Refining a minibinder against a bacterial cytoplasmic protein

A phenylalanine set between two arginines is the most distinctive residue of this site, offering an oily ring in positively charged surroundings. The target is a bacterial cytoplasmic protein, or possibly one domain of it, and the binder is a helical miniprotein of 79 residues.

Target sequence: MTTLDELFFRLSRSRFRQRFHLGAKERDYCFSKGKTLIASHATDFIAQRLAPAEPANDGKQTPMRGHPVFIAQHATATCCRGCLEKWHHIGQHRLLSDDEQRYIVEVILRWLENDLLKSP

Starting binder: QKIPVKSFKELLALASLMVNDMRKGKFDDKLWDEYEMSEKQSDRLLKIIIYRMNQDNPKSFFEKRGVEYTDEGKDAEKQ

In silico complex, binder last:
């Protein structure tokens, strides 16, 4: 794993990842649901969909719109196990540890907070 | 030496290439950088990708978390 500041610097240099932003509906969802509920959704999504050693339909499982967490996952390359390996140095073909899952959720929440601070 | 995207047909071909890589878990962000695109083309390309990748998930998946399923970007594939 890399430090969060180093990761976000690398992400800032990716033209693809930089194109992801919360839209009005996703911003409204964040403000109406609050940080605690969004964090619990992110935790559940990662544990159920990404953490298994061989996730079902990996690479297809994270939608790119709908839930703010989904957008954050694509913006931070936490959307599939291949991206986790390339960007976060988290190996494939084994269950994600609790620490790895918490790291991924932390990355997602930091991105969400940063994007919510940007002027609409 | 970036490859210019000169037509909507080429934009659609690029979208298909990127979506295929994403579905296989092989997408490399640098592929995006190999092409010269206007801001309009880049926005449209991303909308197409989002639409196609969202189609890989059933509506019930979104509804379990109180998120409305949407076809945003469907029209981005149309000339």

At the start, binder helix 2 and the loop before it surround that phenylalanine, target F16. Helix 3 runs past target R19 toward the target loop spanning G59 to H67, which helix 4 also meets. Every structure and effect described here comes from a computed prediction of the complex, not from measurement. Each trial mutates the running best and is compared with it.

1. D29F in helix 2 and E39D in helix 3 together rank far worse than the starting design. Binder D29 originally forms a salt bridge with target R17, hydrogen bonds to S14 and rests against W87, while binder E39 pairs with target R19. The variant cannot be placed reliably. Phenylalanine lacks the polar chemistry of D29, and a shorter acid may not reach R19, but either mutation could be responsible. Both are dropped.

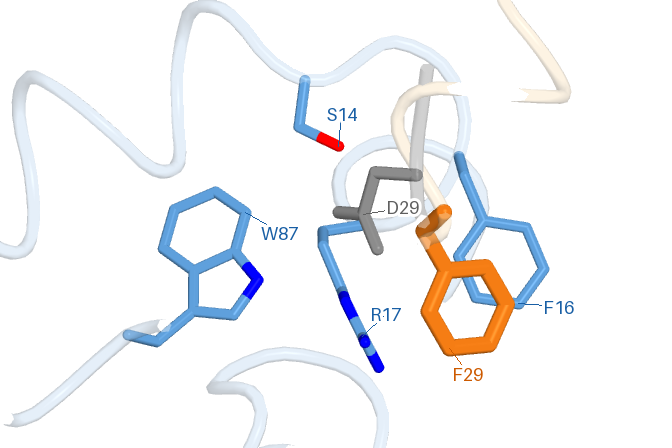
D29F, laid onto the earlier design's pose, with the old side chain gray, the new one orange, and target S14, F16, R17 and W87 blue. Throughout, dashed lines are the polar contacts of just the one model drawn; a bond that most other predictions lack is treated as absent in the text.

2. D43S, in helix 3, leaves predicted binding about the same. The salt bridge to target R19 becomes a hydrogen bond. This charge seems dispensable, perhaps because binder E39 already pairs with the same arginine. The starting design remains the running best.

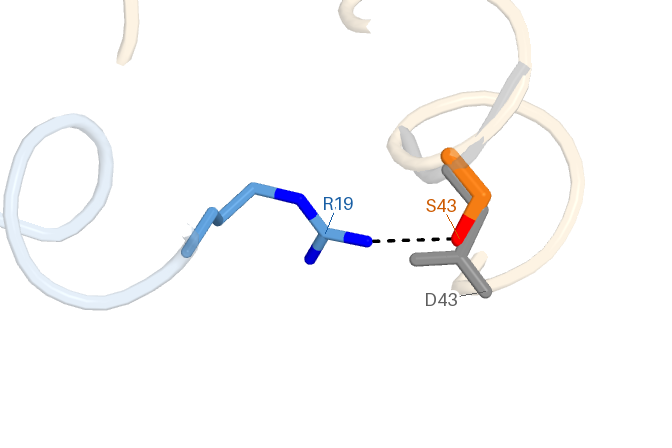
D43S beside target R19.

3. F27A, in the loop before helix 2, is predicted to diminish binding sharply and is discarded. The original ring lies against target F16, whereas the alanine variant has no dependable pose. A methyl group is probably too small to maintain this hydrophobic contact.

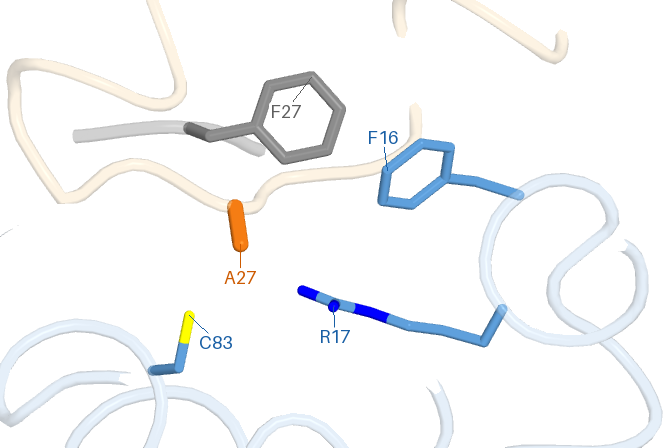
F27A with target F16, R17 and C83.

4. With F61L in helix 4, the design is expected to be a stronger binder. Phenylalanine touches target R49, P63 and F70, yet leucine only grazes R49. Elsewhere, binder Y69 gains contact with target G66, and binder N57 loses its hydrogen bond to the backbone of target K60. These contacts do not readily explain the gain. F61L enters the running best.

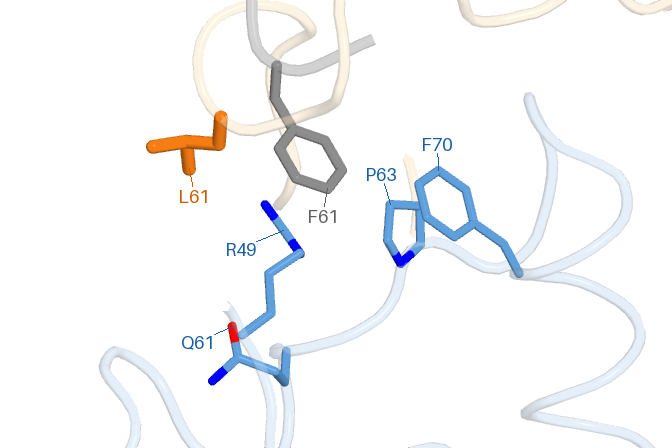
F61L among target R49, Q61, P63 and F70.

5. F27L ranks level with the running best and is not adopted. Leucine keeps this loop against target F16, and its backbone hydrogen bonds to target K86. Read alongside the alanine result, this suggests that position 27 needs hydrophobic bulk but can do without an aromatic ring.

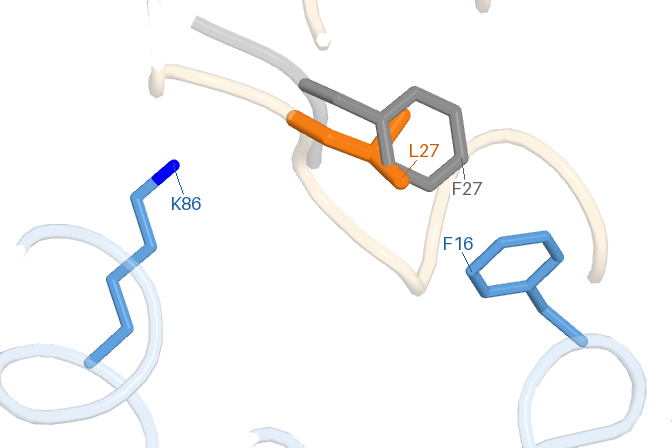
F27L with target F16 and K86.

6. Combining L46D in helix 3 with G66N in the binder loop after helix 4 is predicted to diminish binding greatly. Binder L46 sits against target R19 and F20, while the glycine only brushes the target. No reliable complex emerges for the variant. Placing a charge in a hydrophobic contact is a likely cost, although losing glycine's backbone freedom could also matter. Neither mutation is kept.

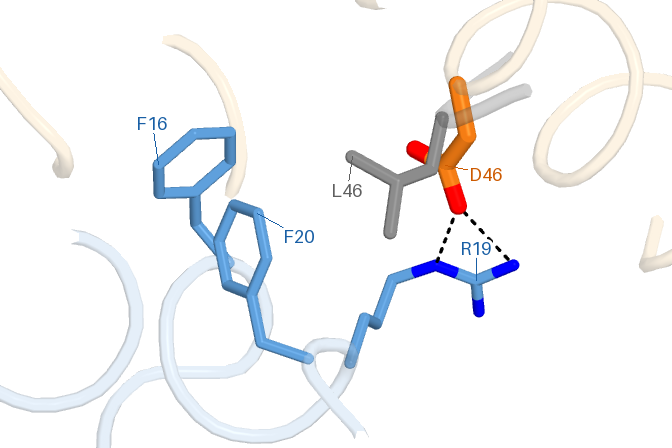
L46D facing target F16, R19 and F20.

7. The loop mutations K26Y and Y69F make little difference to the ranking. Binder K26 only skims target K86, and tyrosine finds no lasting contact. At position 69, either ring leans on target R65 and G66, so the hydroxyl appears unnecessary. The running best stands.

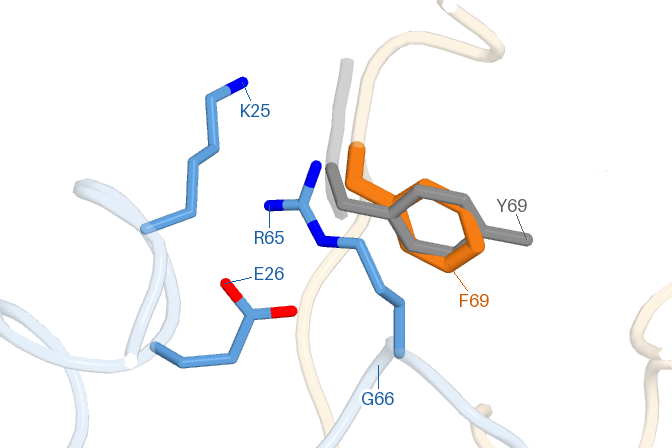
Y69F near target K25, E26, R65 and G66.

8. A variant carrying D29Q in helix 2 and E68Y in the loop after helix 4 is expected to be a much weaker binder, and is set aside. Its placement is uncertain. Binder E68 has only a glancing contact with target K25 to lose, whereas glutamine at 29 gives up the charge that pairs with target R17. Suspicion again falls on replacing D29, though neither trial isolates it.

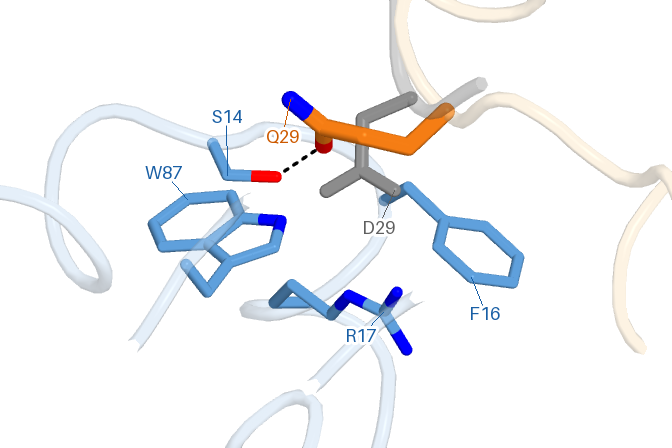
D29Q with target S14, F16, R17 and W87.

9. N57F, in the loop after helix 3, is predicted to boost binding. Asparagine rests on target P63, but phenylalanine extends along K60, Q61, T62 and P63. Binder L61 also settles against target P63 and F70. A broad ring plausibly suits this stretch because it can cover both backbone and proline. N57F joins F61L in the running best.

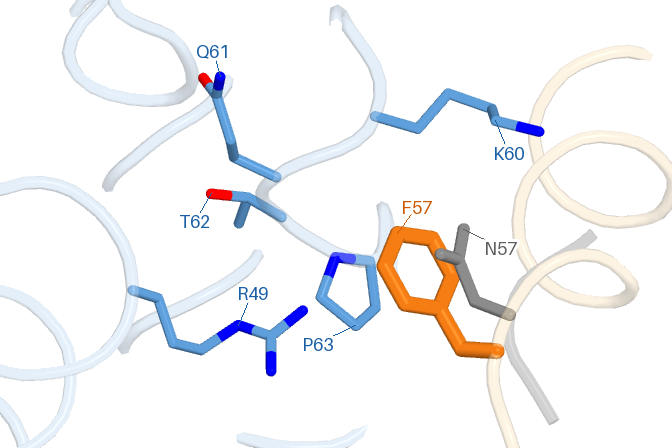
N57F alongside target R49 and K60 through P63.

10. A13E in helix 1 and I50E in helix 3 leave the ranking essentially unchanged. Position 13 has no steady contact with the target before or after. Glutamate at 50 preserves the packing against target M64 and R65 and adds a salt bridge to that arginine. The cost of stripping water from the acid may cancel the benefit. Neither mutation is carried forward.

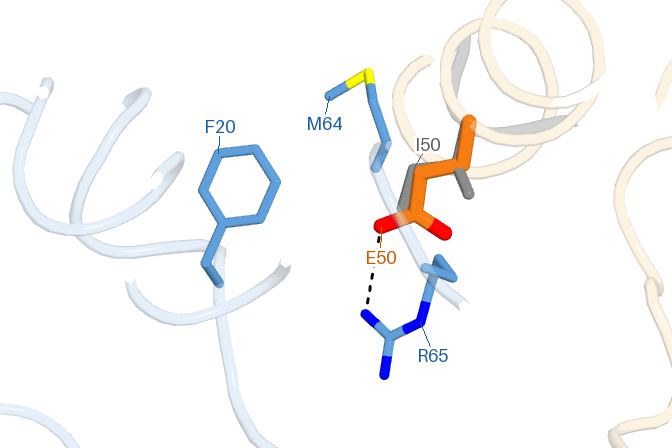
I50E beside target F20, M64 and R65.

11. D56M, at the end of helix 3, is expected to bind about as well as the running best, and is not retained. Methionine still lies against target K60 but cannot form aspartate's salt bridge. That charge pair may contribute little, or nonpolar contact may make up for it.

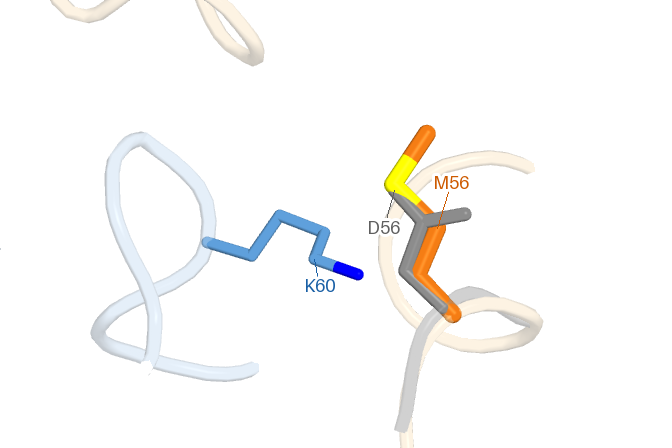
D56M next to target K60.

12. Together, D28G in the loop before helix 2 and L46K in helix 3 rank far worse. Binder D28 lightly touches target K86 beforehand, and binder L46 covers target R19 and F20. The variant yields no trustworthy pose and is dropped. Charges of both signs at 46 now accompany large losses, which fits a need for a hydrophobic residue, but each comes with a second mutation.

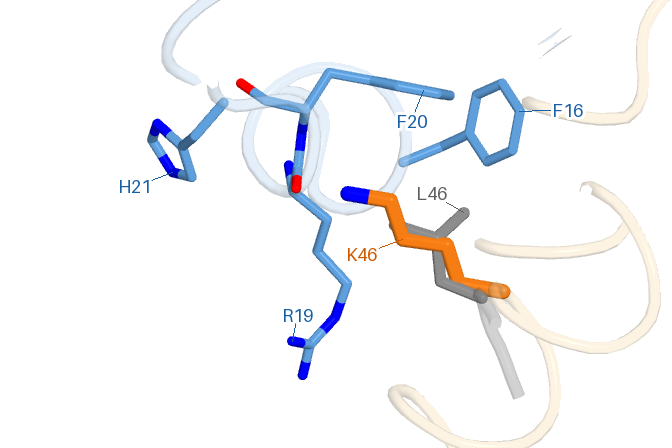
L46K with target F16, R19, F20 and H21.

13. Shortening an acid in the binder's last loop with E72D has no clear effect on predicted binding. Glutamate forms a salt bridge with target R65, while aspartate makes no persistent contact. This peripheral pairing seems to be worth little, and the running best is unchanged.

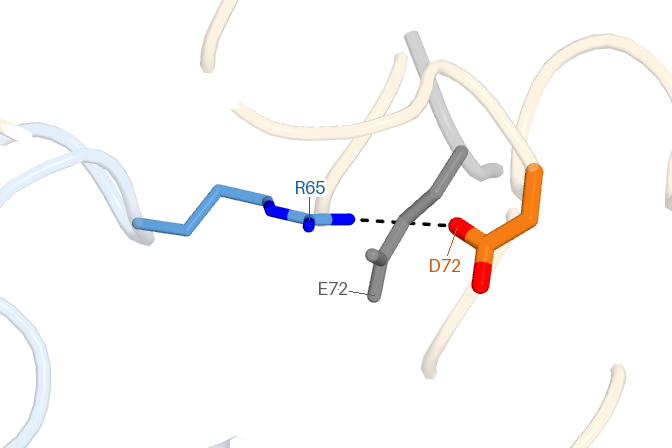
E72D and target R65.

14. W32Q, in helix 2, gives what is expected to be a weaker binder. Tryptophan spans target R15, F16 and R19, whereas glutamine reaches only R15. The large indole probably fits because it can lie against both an aromatic ring and arginine side chains. W32 stays.

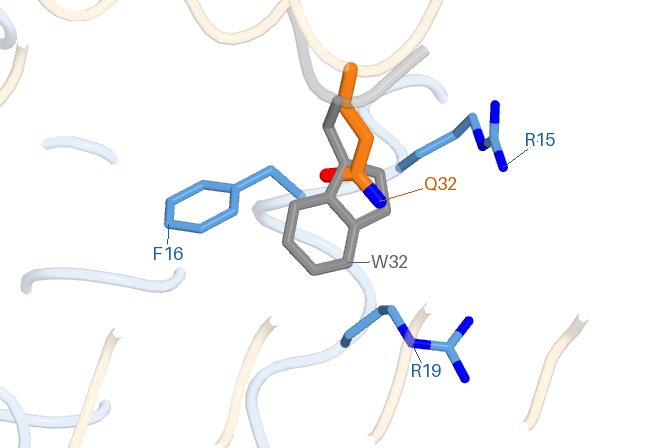
W32Q against target R15, F16 and R19.

15. V67I, in the loop after helix 4, ranks about the same and is not taken up. Valine contacts target Y29, G66 and H67. Isoleucine keeps Y29, shifts toward target K25 and E26, and forms a backbone hydrogen bond with target G66. The loop appears to trade one set of contacts for an equivalent one.

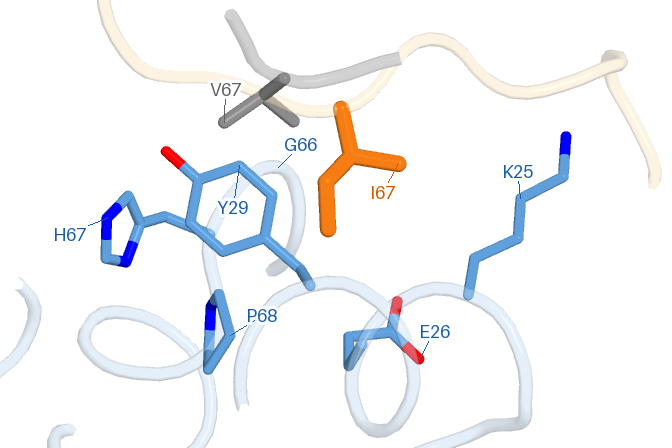
V67I among target K25, E26, Y29, G66, H67 and P68.

16. Pairing R23L in helix 1 with the loop mutation D28G is predicted to diminish binding substantially. Leucine retains arginine's contact with target K60, and position 28 goes from grazing target K86 to grazing F16. Meanwhile, binder F27 leaves target F16 for C83, and binder M22 loses target M64. Glycine may loosen the loop that positions F27, but R23L cannot be ruled out. Both are rejected.

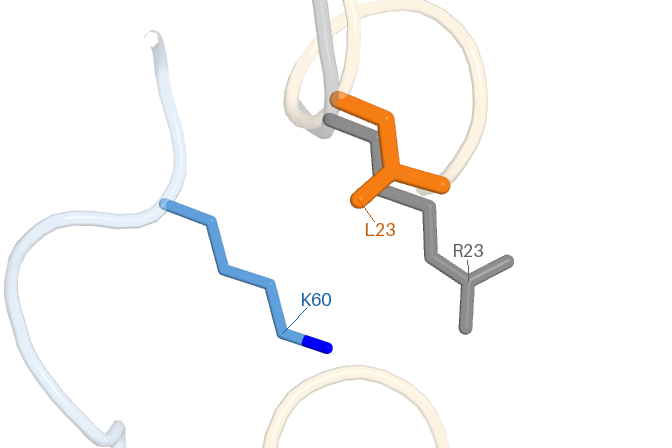
R23L beside target K60.

17. F57S ranks worse than the running best. Serine touches only target P63, giving up the ring's coverage of K60, Q61 and T62. With both asparagine and serine trailing phenylalanine, this loop position appears to reward a large nonpolar surface. F57 is retained.

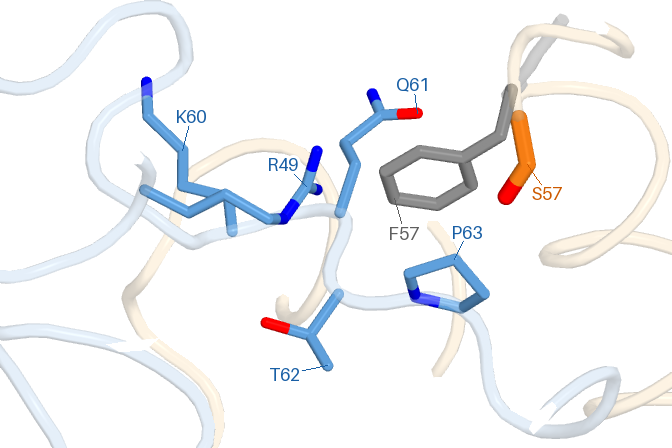
F57S with target R49 and K60 through P63.

18. I50T in helix 3 and R65Y in helix 4 are together predicted to boost binding. Threonine keeps isoleucine's contacts with target M64 and R65. At binder position 65, tyrosine preserves the backbone hydrogen bond to target Y29 and the packing against H41 and F45, loses a salt bridge to D44, and adds contact with H67. A ring may suit these aromatic neighbors, although the two mutations' contributions cannot be separated. Both enter the running best.

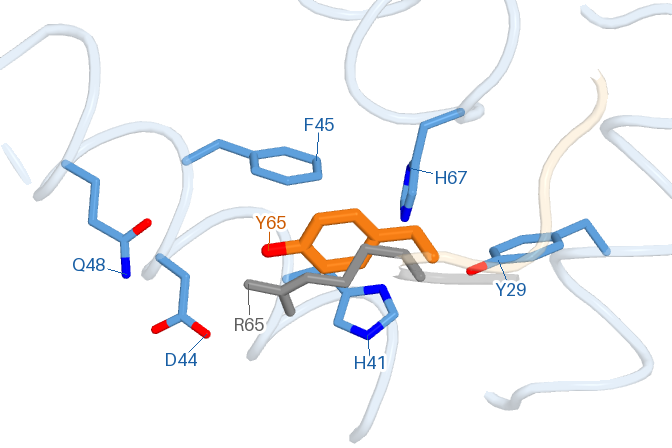
Binder R65Y among target Y29, H41, D44, F45, Q48 and H67.

The best design overall carries I50T, N57F, F61L and R65Y. It ranks far better than the start, and its interface is predicted with confidence.

Final binder: QKIPVKSFKELLALASLMVNDMRKGKFDDKLWDEYEMSEKQSDRLLKIITYRMNQDFPKSLFEKYGVEYTDEGKDAEKQ

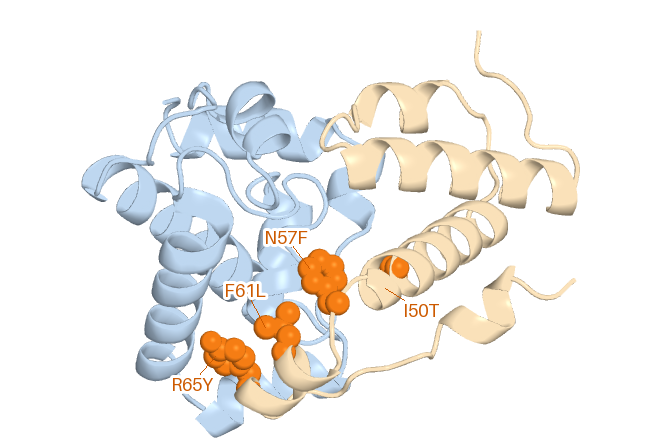
The final complex, with the target pale blue, the binder pale orange and the side chains that differ from the start as orange spheres.

Around target F16, the predictions favor substantial hydrophobic side chains: phenylalanine or leucine at binder position 27, tryptophan at 32, and probably leucine at 46 against target R19 and F20. They also favor keeping binder D29 paired with target R17, though the evidence for 29 and 46 comes only from double mutations. Along the target loop from K60 to P63, they prefer phenylalanine at binder position 57, with leucine nearby at 61. Tyrosine at 65, against the target's aromatic patch, is favored in combination with threonine at 50.

The predictions argue against small side chains at 27 or 57 and glutamine at 32, and less certainly against a charge at 46, replacing D29, or glycine at 28. Salt bridges gained or lost at binder positions 43, 50, 56 and 72 make little difference. Despite the site's many positive charges, predicted binding seems to depend more on well-fitted nonpolar contact than on extra charge pairs.